# Nanobody swaps against a DUF4168 domain-containing protein

The target is a DUF4168 domain-containing protein from Cylindrospermopsis: MLSKLSKFPLLSIFTAASLIFTFPLNANGQNPAITSSEITNYAQTVMIMEPKRQQAFKEIKTLINTRAIPTIICNDANSIKFLPISAQKIAINYCNEYEETVSQHSLTVDRFNQITAEINNNSVLKERVQKLIMEKMGL

The starting binder is a nanobody, numbered sequentially along its chain: QLQLVESGGGLVQAGGSMRLSCAASGSINYPMAGWHRQAPGKQRELVAAILAIFEFYDDSVKGRFTISRDNTKNTVYLQMNSLKVEDTAVYYCARYVLGDGITVYWGQGTQVTVSS

Backbone model:
């Protein structure tokens, strides 16, 4: 049974070396091809959100003072509502910024997650995104 | 504010392995991190960088070096295997901050010496 909820291994507040869930989006078993503009928009979104994700992770870790943080999935309210209230506030704020940033870069949350999943399974695509990130960092 | 504390350098024989660590102090995580090296008489060069699932390696170290991070410890690692004499350099960890341009925060450097 596949979950409708996609994992965000790149943008979730906690990423474990665990199973990756994907959200299938096509009628013929294939997702739409990823365009060059989508790759650019994806890379820019990652660069903006990863610092925010790391900061939210650090703040939540401090509040719950445990070695393991539960997996937090922005479009899964159950993953958030079982956190302590102070940690819930941080997670909700991060998830709101995530959704806004994705939209500002002409992607949906579902499309962003789909691109993330394809990057994990396609080394050529991953390398294209890596080159764009390094180029924008001047490295 | 940000202080980077490097450890793990030293002397190693060619073919050996070494792991460098770089812990960041302060209140802010800077998730794009990397390692640079500077051999005597040469300019500092990028060795490896990491942002989330994305990893970059200079061609001279691909397959031999692995960058990784532990977000719970705010620490970045460089695992160096199959070391060669030409890997001898001062290794600097870095954190990269994107704004209007790039700002780089450097560690103090740690010497790695590979003897034949």
């Amino acid at each position: 049974m596949l979950s409708k909820l996609s994992k965000f291994p790149l943008l979730s507040i906690f990423t474990a070396a665990s199973l990756i869930f994907t959200f299938p989006l096509n009628a013929n078993g294939q997702n739409p091809a990823i365009t060059s503009s989508e790759i650019t928009n994806y890379a820019q979104t990652v660069m903006i959100m990863e610092p925010k994700r790391q900061q939210a992770f650090k703040e939540i870790k401090t509040l719950i003072n445990t070695r393991a943080i539960p997996t937090i999935i922005c479009n899964d309210a159950n993953s958030i509502k079982f956190l302590p209230i102070s940690a819930q506030k941080i997670a909700i704020n991060y998830c709101n910024e995530y959704e806004e940033t994705v939209s500002q870069h002409s992607l949906t949350v579902d499309r962003f997650n789909q691109i993330t999943a394809e990057i994990n399974n396609n080394s050529v695509l991953k390398e294209r995104v890596q080159k764009l990130i390094m180029e924008k960092m001047g490295l | 504010q940000l202080q980077l504390v490097e450890s793990g350098g030293g002397l190693v024989q060619a073919g050996g392995s070494m792991r460098l660590s770089c812990a960041a102090s302060g209140s802010i995580n800077y998730p794009m991190a990397g390692w640079h090296r500077q051999a005597p008489g040469k300019q500092r060069e990028l060795v490896a960088a990491i942002l989330a699932i994305f990893e970059f390696y200079d061609d001279s170290v691909k397959g031999r070096f692995t960058i990784s991070r532990d977000n719970t410890k705010n620490t970045v690692y460089l695992q160096m295997n199959s070391l060669k004499v030409e890997d001898t350099a001062v290794y600097y960890c870095a954190r990269y901050v994107l704004g209007d341009g790039i700002t780089v925060y450097w560690g103090q450097g740690t010497q790695v010496t590979v003897s034949s």

Every structure and binding effect described here is computed, not measured.

## Around target E50, M47 and M137

What does A52D/F56N/Y96L/L98V do to the starting binder? Binder A52 rests against target E50, while binder F56, Y96 and L98 together cover target M47, M134, M137 and L139.

Predicted affinity falls sharply, and the starting sequence remains the working design. The variant cannot be placed reliably on the target, so its contacts are unknown. Aspartate may repel target E50, and the other swaps take nonpolar surface away from a methionine-rich patch.

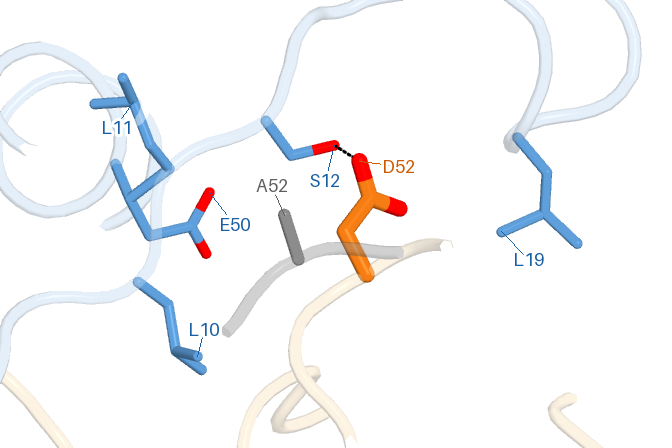
Binder swap A52D, with the old side chain gray, the new one orange, and target residues including L11, L19 and E50 blue. Dashes in these pictures mark polar contacts in a single prediction; the text follows the consensus of the predictions, so the two can differ.

How does G26K/L51R/L98I fare? Binder G26 has no stable partner, L51 lies against target M47, E50 and I133, and binder L98 meets target M47 and M137.

The variant is predicted to be very harmful and yields no dependable binding geometry. Arginine could in principle pair with target E50, but putting its charge beside target M47 and I133 may cost more than the pairing returns.

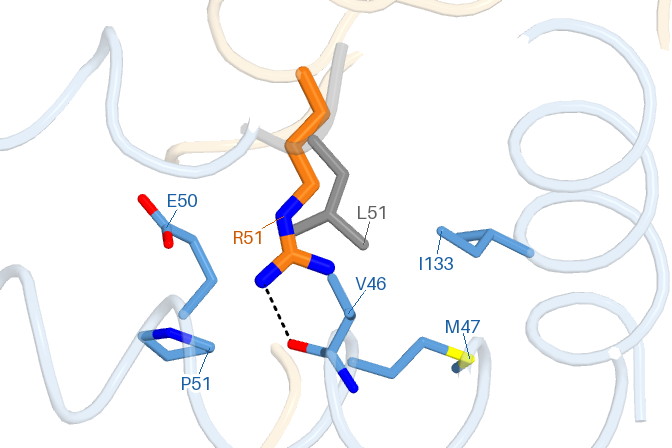
Binder swap L51R among target V46, M47, E50, P51 and I133.

What follows from G26E/I28F/E55T? Neither G26 nor I28 of the binder touches the target consistently, and binder E55 forms a backbone hydrogen bond to target Q130.

Predicted affinity is about the same, and the swaps are not kept. Binder E26 finds no lasting partner, F28 only grazes target Q54 and K58, and binder T55 preserves the bond to target Q130. That bond probably survives because it uses main-chain atoms that both residues share.

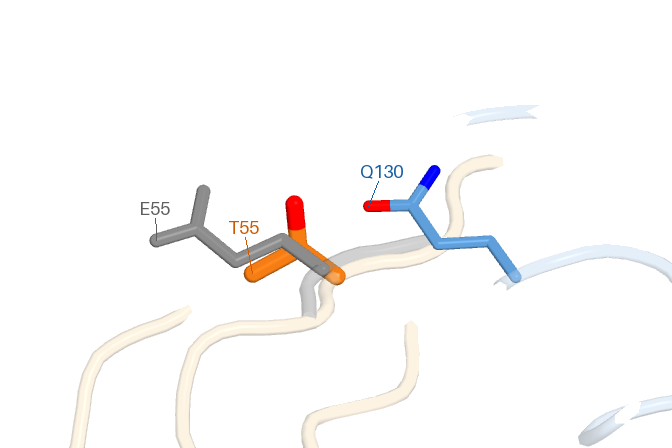
Binder swap E55T beside target Q130.

Which way does G26Y/M32V/Y96K move the prediction? Binder G26 is unengaged, M32 contacts target M134 and M137, and binder Y96 covers target M137 and L139.

Predicted affinity falls. Binder Y26 stays unengaged, V32 meets target M137 and L139, and binder K96 hydrogen-bonds to the backbone of target M137. That methionine also gains contact with binder L51 and loses binder I102. The new bond may not repay the loss of an aromatic ring and a long nonpolar side chain.

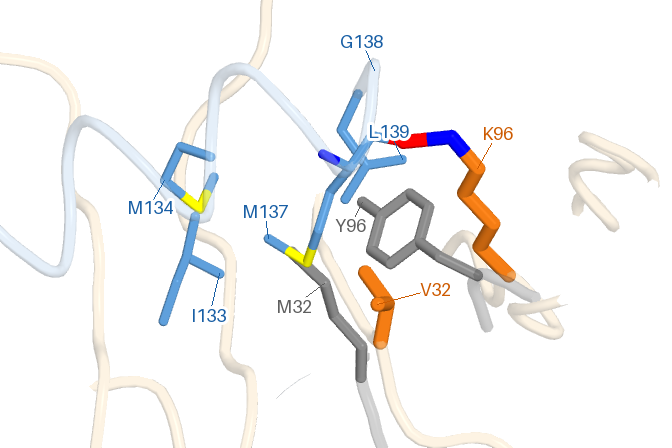
Binder swaps M32V/Y96K near target M134, M137 and L139.

## CDR2 and the neighbouring loops

What happens with A52I/F54L/L98F? Binder F54 sits in a pocket formed by target Y42, V46, I119, K126, V129, Q130 and I133. Binder A52 adjoins target E50, and binder L98 touches target M47 and M137.

Predicted affinity is far lower, and no trustworthy complex emerges. Leucine may underfill a pocket that suits a flat ring, while the larger residues at binder positions 52 and 98 may crowd their surroundings.

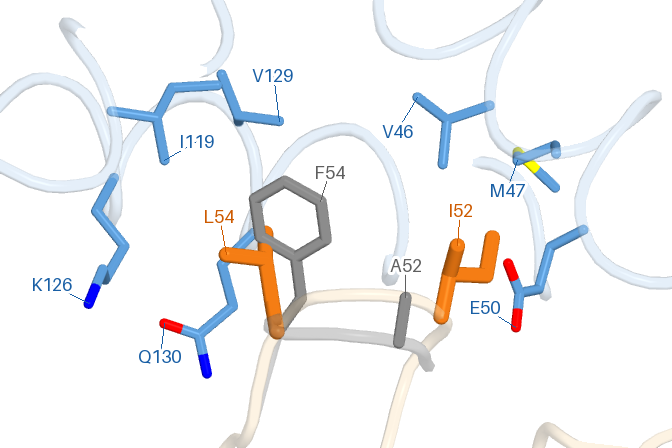
Binder swaps A52I/F54L with target residues including V46, E50, I119 and V129.

How does the binder respond to S27T/A49G/L98M/I102R? Its S27 makes a backbone hydrogen bond to target K58, and its A49 touches target M134. Binder L98 and I102 share target M137, with the leucine also reaching target M47.

The swaps are predicted to be harmless, but bring no gain and are dropped. Binder T27 and M98 retain the old contacts, and R102 lies along target M137 and G138. Binder G49 and M32 lose target M134, while additions include a hydrogen bond from binder N29 to target Q54. Gains and losses plausibly cancel.

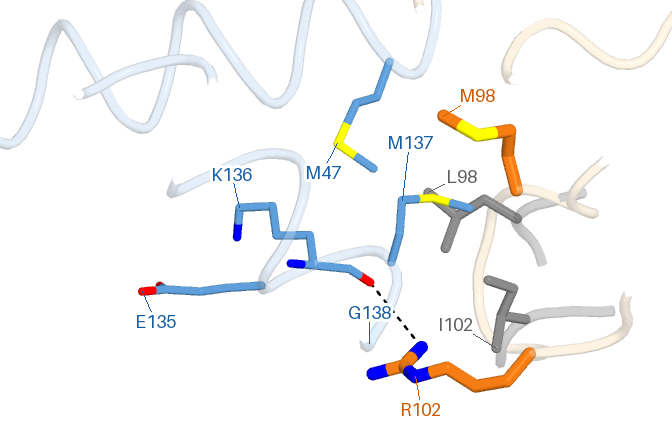
Binder swaps L98M/I102R near target M47, M137 and G138.

What is the effect of N29S/P31N/M32L, all in CDR1? Binder N29 brushes target Q54, Q55 and K58, binder P31 leans on target E50 and P51, and binder M32 meets target M134 and M137.

Predicted affinity is lower. The binder shifts, leaving its S29 lightly touching target Q54, its N31 on target E50 and its L32 on target M137. In CDR2, binder L51 changes partners and I53 loses its backbone bond to target K126. Exchanging a compact, nonpolar proline for asparagine may unsettle the fit, though that swap is not tested alone.

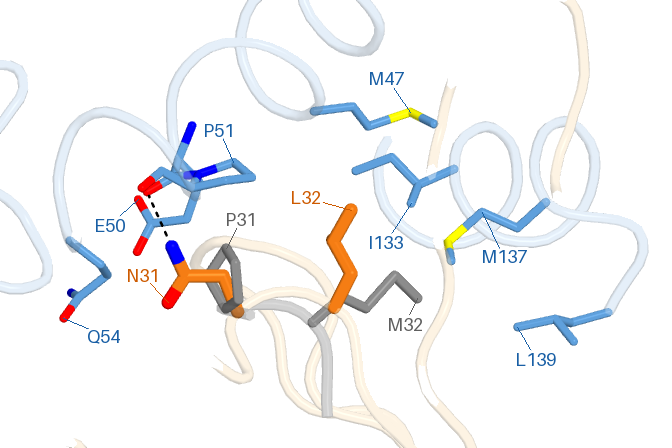
Binder swaps P31N/M32L with target residues including E50, P51 and M137.

Where does G26L/S27R/L51F/F54M lead? Binder G26 has no regular contact, and S27 bonds through its backbone to target K58. Binder L51 touches target M47, E50 and I133, next to the pocket holding binder F54.

Predicted affinity falls steeply, with the binder's placement left uncertain. A bulky ring at position 51 and a flexible chain at 54 may match the surface poorly, even though both remain hydrophobic.

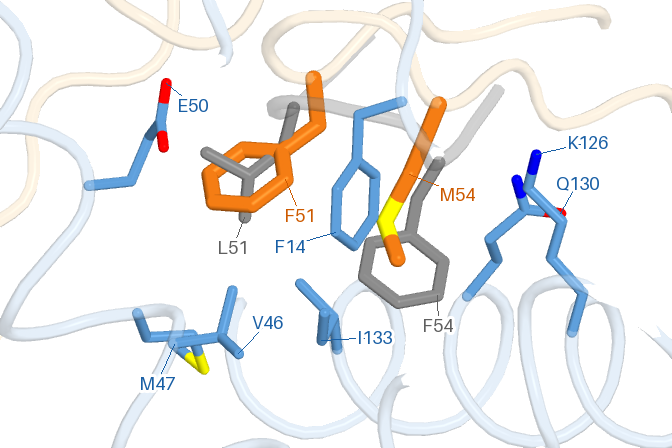
Binder swaps L51F/F54M near target V46, M47, Q130 and I133.

What comes of I53E/E55T/V104T? Binder I53 and E55 make backbone hydrogen bonds to target K126 and Q130, respectively, and binder V104 has no lasting contact.

Predicted affinity rises, and this becomes the working design. Binder T55 keeps its bond and T104 stays off the target. Binder E53 loses its bond and only skims target L11, S12, N120 and K126. Glutamate might be attracted to that lysine, but the contacts do not explain the gain.

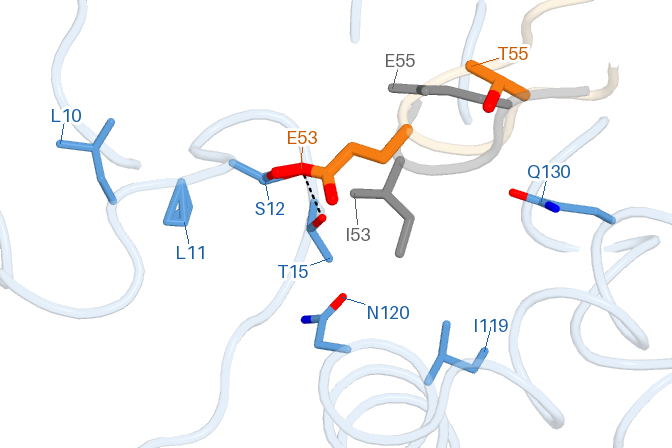
Binder swaps I53E/E55T with target residues including L11, S12, N120 and Q130.

## The target's methionines and the loops around them

How does N29P/E53I/L98R compare with this working design? Here binder N29 contacts target Q54, binder E53 lies loosely near target K126 and its neighbours, and binder L98 touches target M47.

The combination is predicted to be helpful and is carried forward. Binder P29 grazes target P51, binder I53 remains loosely engaged, and R98 spans target M47 and M137, presumably using its long hydrocarbon stem. Binder Y96 loses target M137, but binder Y30 now lies against target M47 and P51 and hydrogen-bonds to the methionine's backbone. Recruiting this unchanged tyrosine may account for the gain.

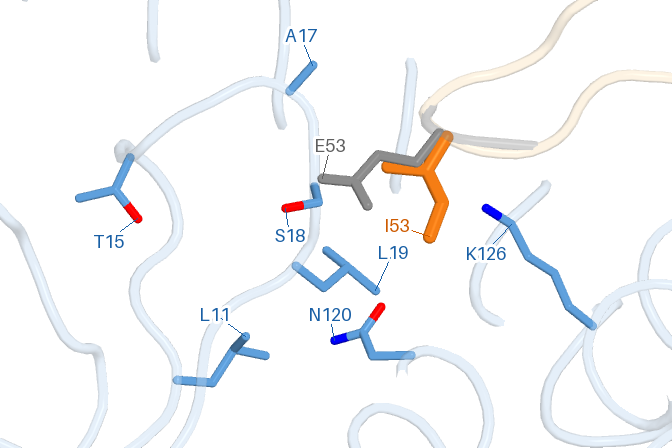
Binder swap E53I near target A17, N120 and K126.

What does F56L/Y96R/R98Y/I102L bring? Binder F56, Y96 and I102 touch target M134, L139 and M137, respectively, and binder R98 lies across target M47 and M137.

Predicted affinity is much lower. The new residues keep those partners, and binder R96 even bonds to the backbone of target M137. However, the binder moves, and its Y30 lets go of target M47 and P51. Local contacts may be preserved at the expense of the overall fit.

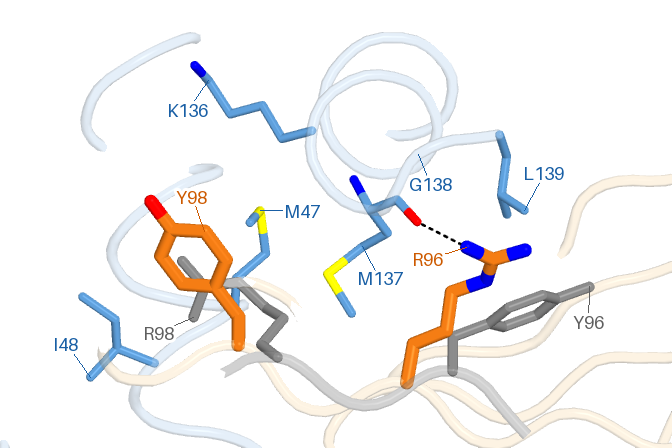
Binder swaps Y96R/R98Y beside target M47, M137 and L139.

How does A52R/I53Y/T55S/I102L turn out? Binder A52 touches target E50, and binder I53 brushes target A17, N120 and K126. Binder T55 has the backbone bond to target Q130, and binder I102 meets target M137.

This set is predicted to be strongly harmful, and the complex cannot be modelled with confidence. Arginine looks like a natural partner for target E50, but a site occupied by alanine may lack the room for it.

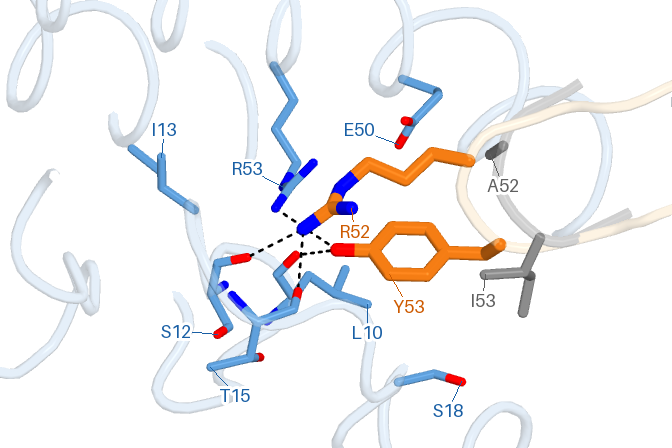
Binder swaps A52R/I53Y with target residues including T15, E50 and R53.

What happens when P29N/T55E/R98L/G101T restores three starting residues and adds a threonine? Binder P29 grazes target P51, binder T55 bonds to target Q130, and binder R98 covers target M47 and M137. Binder G101 has no stable partner.

Predicted affinity falls. Binder N29 gains hydrogen bonds to target Q55 and the backbone of target P51, while binder E55 and L98 keep their positions' contacts and T101 makes none. Binder Y30 again loses target M47 and P51, which may outweigh the added bonds.

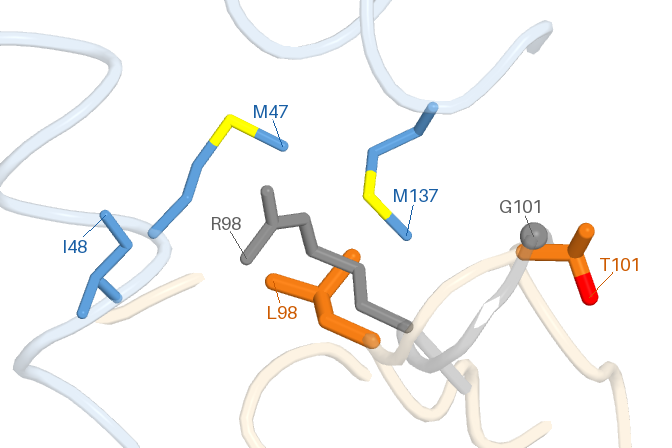
Binder swaps R98L/G101T with target M47, I48 and M137.

What is the result of M32L/F56L/I102M? Binder M32 now contacts target I133, M137 and L139, while binder F56 and I102 rest on target M134 and M137, respectively.

Predicted affinity falls a long way, and no convincing arrangement of the two proteins appears. All the swaps are nonpolar for nonpolar, which suggests that this patch depends on side-chain shape and reach as well as hydrophobicity.

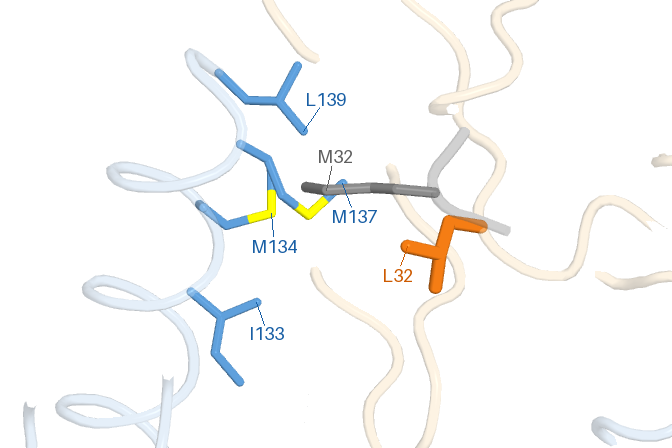
Binder swap M32L among target I133, M134, M137 and L139.

## The target pocket and the helix facing CDR1

How does Y30Q/M32F/F54I/Y96W perform? Binder Y30 touches target M47, P51 and M137, and binder M32 touches target I133, M137 and L139. Binder F54 fills its pocket, and Y96 meets target L139.

Predicted affinity is far lower. In a shifted complex, binder Q30 only brushes target Q54, binder F32 takes over the tyrosine's partners, and W96 covers target M137 and L139. Binder I54 reaches just target V129 and Q130, so a largely vacated pocket is a likely contributor.

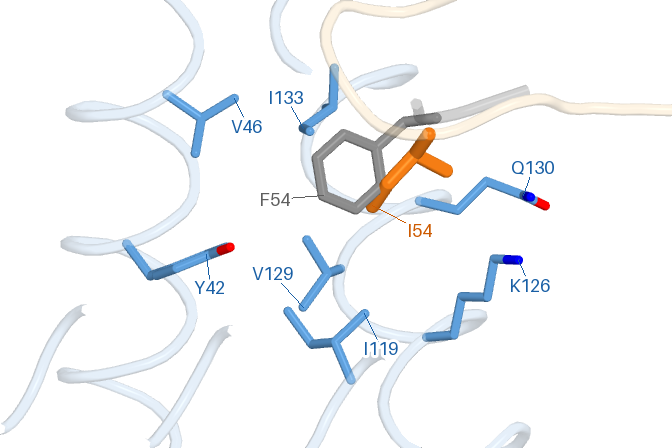
Binder swap F54I with target Y42, V46, I119, K126, V129, Q130 and I133.

What changes with T55H/F56V/R98F? Binder T55 bonds through its backbone to target Q130, binder F56 lies on target M134, and binder R98 spans target M47 and M137.

The swaps are predicted to be very harmful. As the binder repositions, its H55 loses the bond, its V56 touches target Q130 and M134, and its F98 keeps only target M47. Binder Y30 also leaves target M47 and P51. Losing contacts in several loops at once probably explains the large drop.

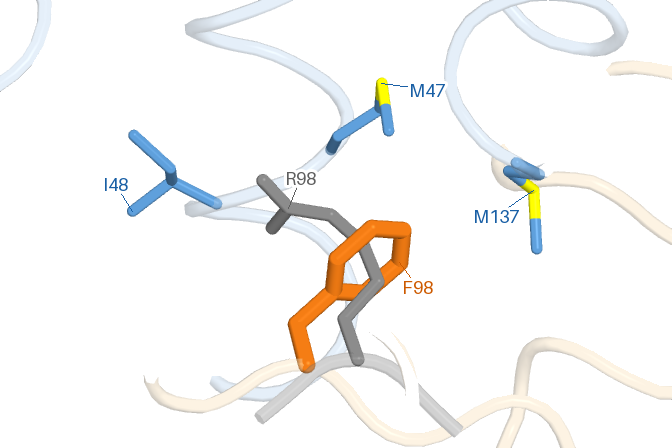
Binder swap R98F beside target M47, I48 and M137.

What does the prediction make of P31M/L51I/F54Y? Binder P31 contacts target E50, P51 and Q54, binder L51 contacts target M47, E50 and I133, and binder F54 occupies the pocket.

Predicted affinity falls heavily, with no reliable structure to inspect. Tyrosine's hydroxyl may be hard to bury in a mostly nonpolar pocket, isoleucine branches closer to the backbone than leucine, and methionine is longer than proline. Any of these could spoil the fit.

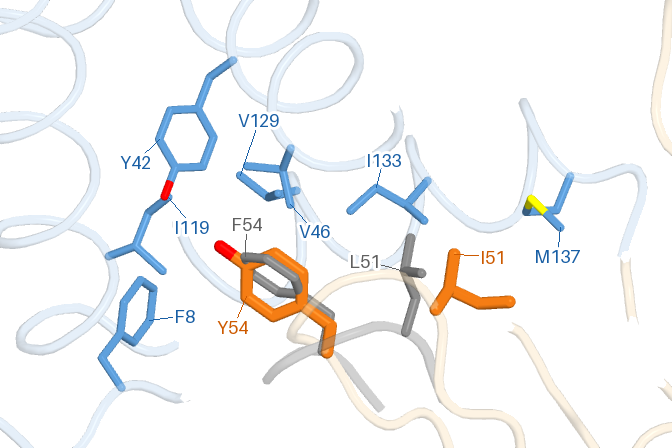
Binder swaps L51I/F54Y near target Y42, V46, I119, V129 and I133.

Where does P29N/P31V/I53E/T55Y take the design? Binder P29 skims target P51, and binder P31 sits against target E50, P51 and Q54. Binder I53 lightly touches target A17, N120 and K126, and binder T55 bonds to target Q130.

Predicted affinity is higher, and the variant becomes the working design. Binder N29 hydrogen-bonds to target Q55 and K58, binder E53 stays peripheral, and Y55 keeps the backbone bond. Binder V31 covers target M47, P51 and M137, while binder Y30 moves to bond with target Q54 and binder S27 bonds to target K58. Valine may take over the nonpolar role of binder Y30, letting CDR1 add hydrogen bonds without uncovering that surface.

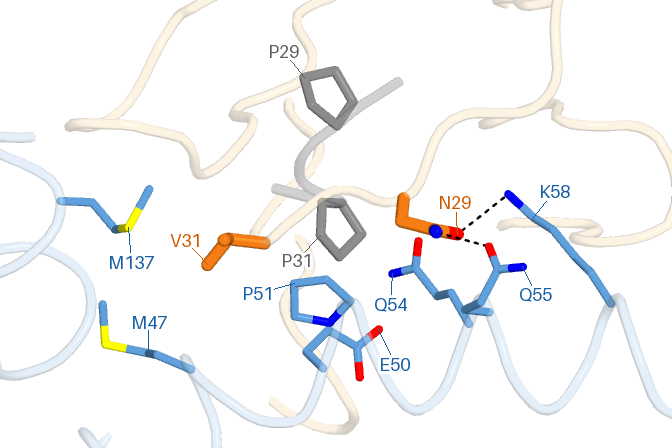
Binder swaps P29N/P31V with target residues including M47, P51, Q55, K58 and M137.

## The whole interface

This working design is the best overall, with a confidently modelled interface and far higher predicted affinity than the start. Its net swaps are P31V/I53E/E55Y/L98R/V104T: QLQLVESGGGLVQAGGSMRLSCAASGSINYVMAGWHRQAPGKQRELVAAILAEFYFYDDSVKGRFTISRDNTKNTVYLQMNSLKVEDTAVYYCARYVRGDGITTYWGQGTQVTVSS

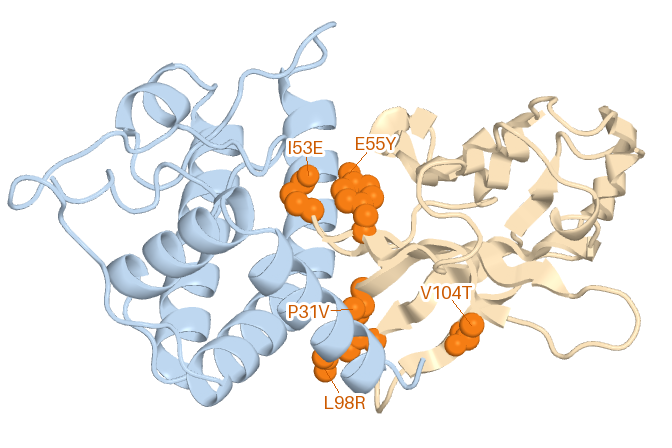
The final complex, with the target pale blue, the binder pale orange, and side chains that differ from the start as orange spheres.

The predictions favor a closely fitted nonpolar core on the binder. It has phenylalanine at 54 for the target pocket, leucine at 51 against target M47 and I133, and a small alanine at 52. Binder M32, F56 and Y96 cover target M134, M137 and L139. Every variant that alters any of these binder positions has lower predicted affinity, although the swaps always come in groups, so individual roles are inferred.

Beside that core, the predictions favor keeping target M47 and P51 covered, as binder V31 does, while binder residues 27 to 30 hydrogen-bond to target Q54, Q55 and K58. The framework contributes too: binder R69 forms a salt bridge with target E50, though close to the like-charged target R53, and binder N71 and T72 touch target F57.

The binder's edges allow more variety. Position 53 accepts isoleucine or glutamate, and glutamate, threonine or tyrosine at 55 can keep the backbone bond to target Q130. Position 98 accommodates leucine, methionine or arginine, although that arginine is not a steady contact in the final complex.

The predictions argue against aromatic rings at binder position 98, larger residues at 52, smaller ones at 56, new charges in the core, and even conservative replacements of binder L51 or F54.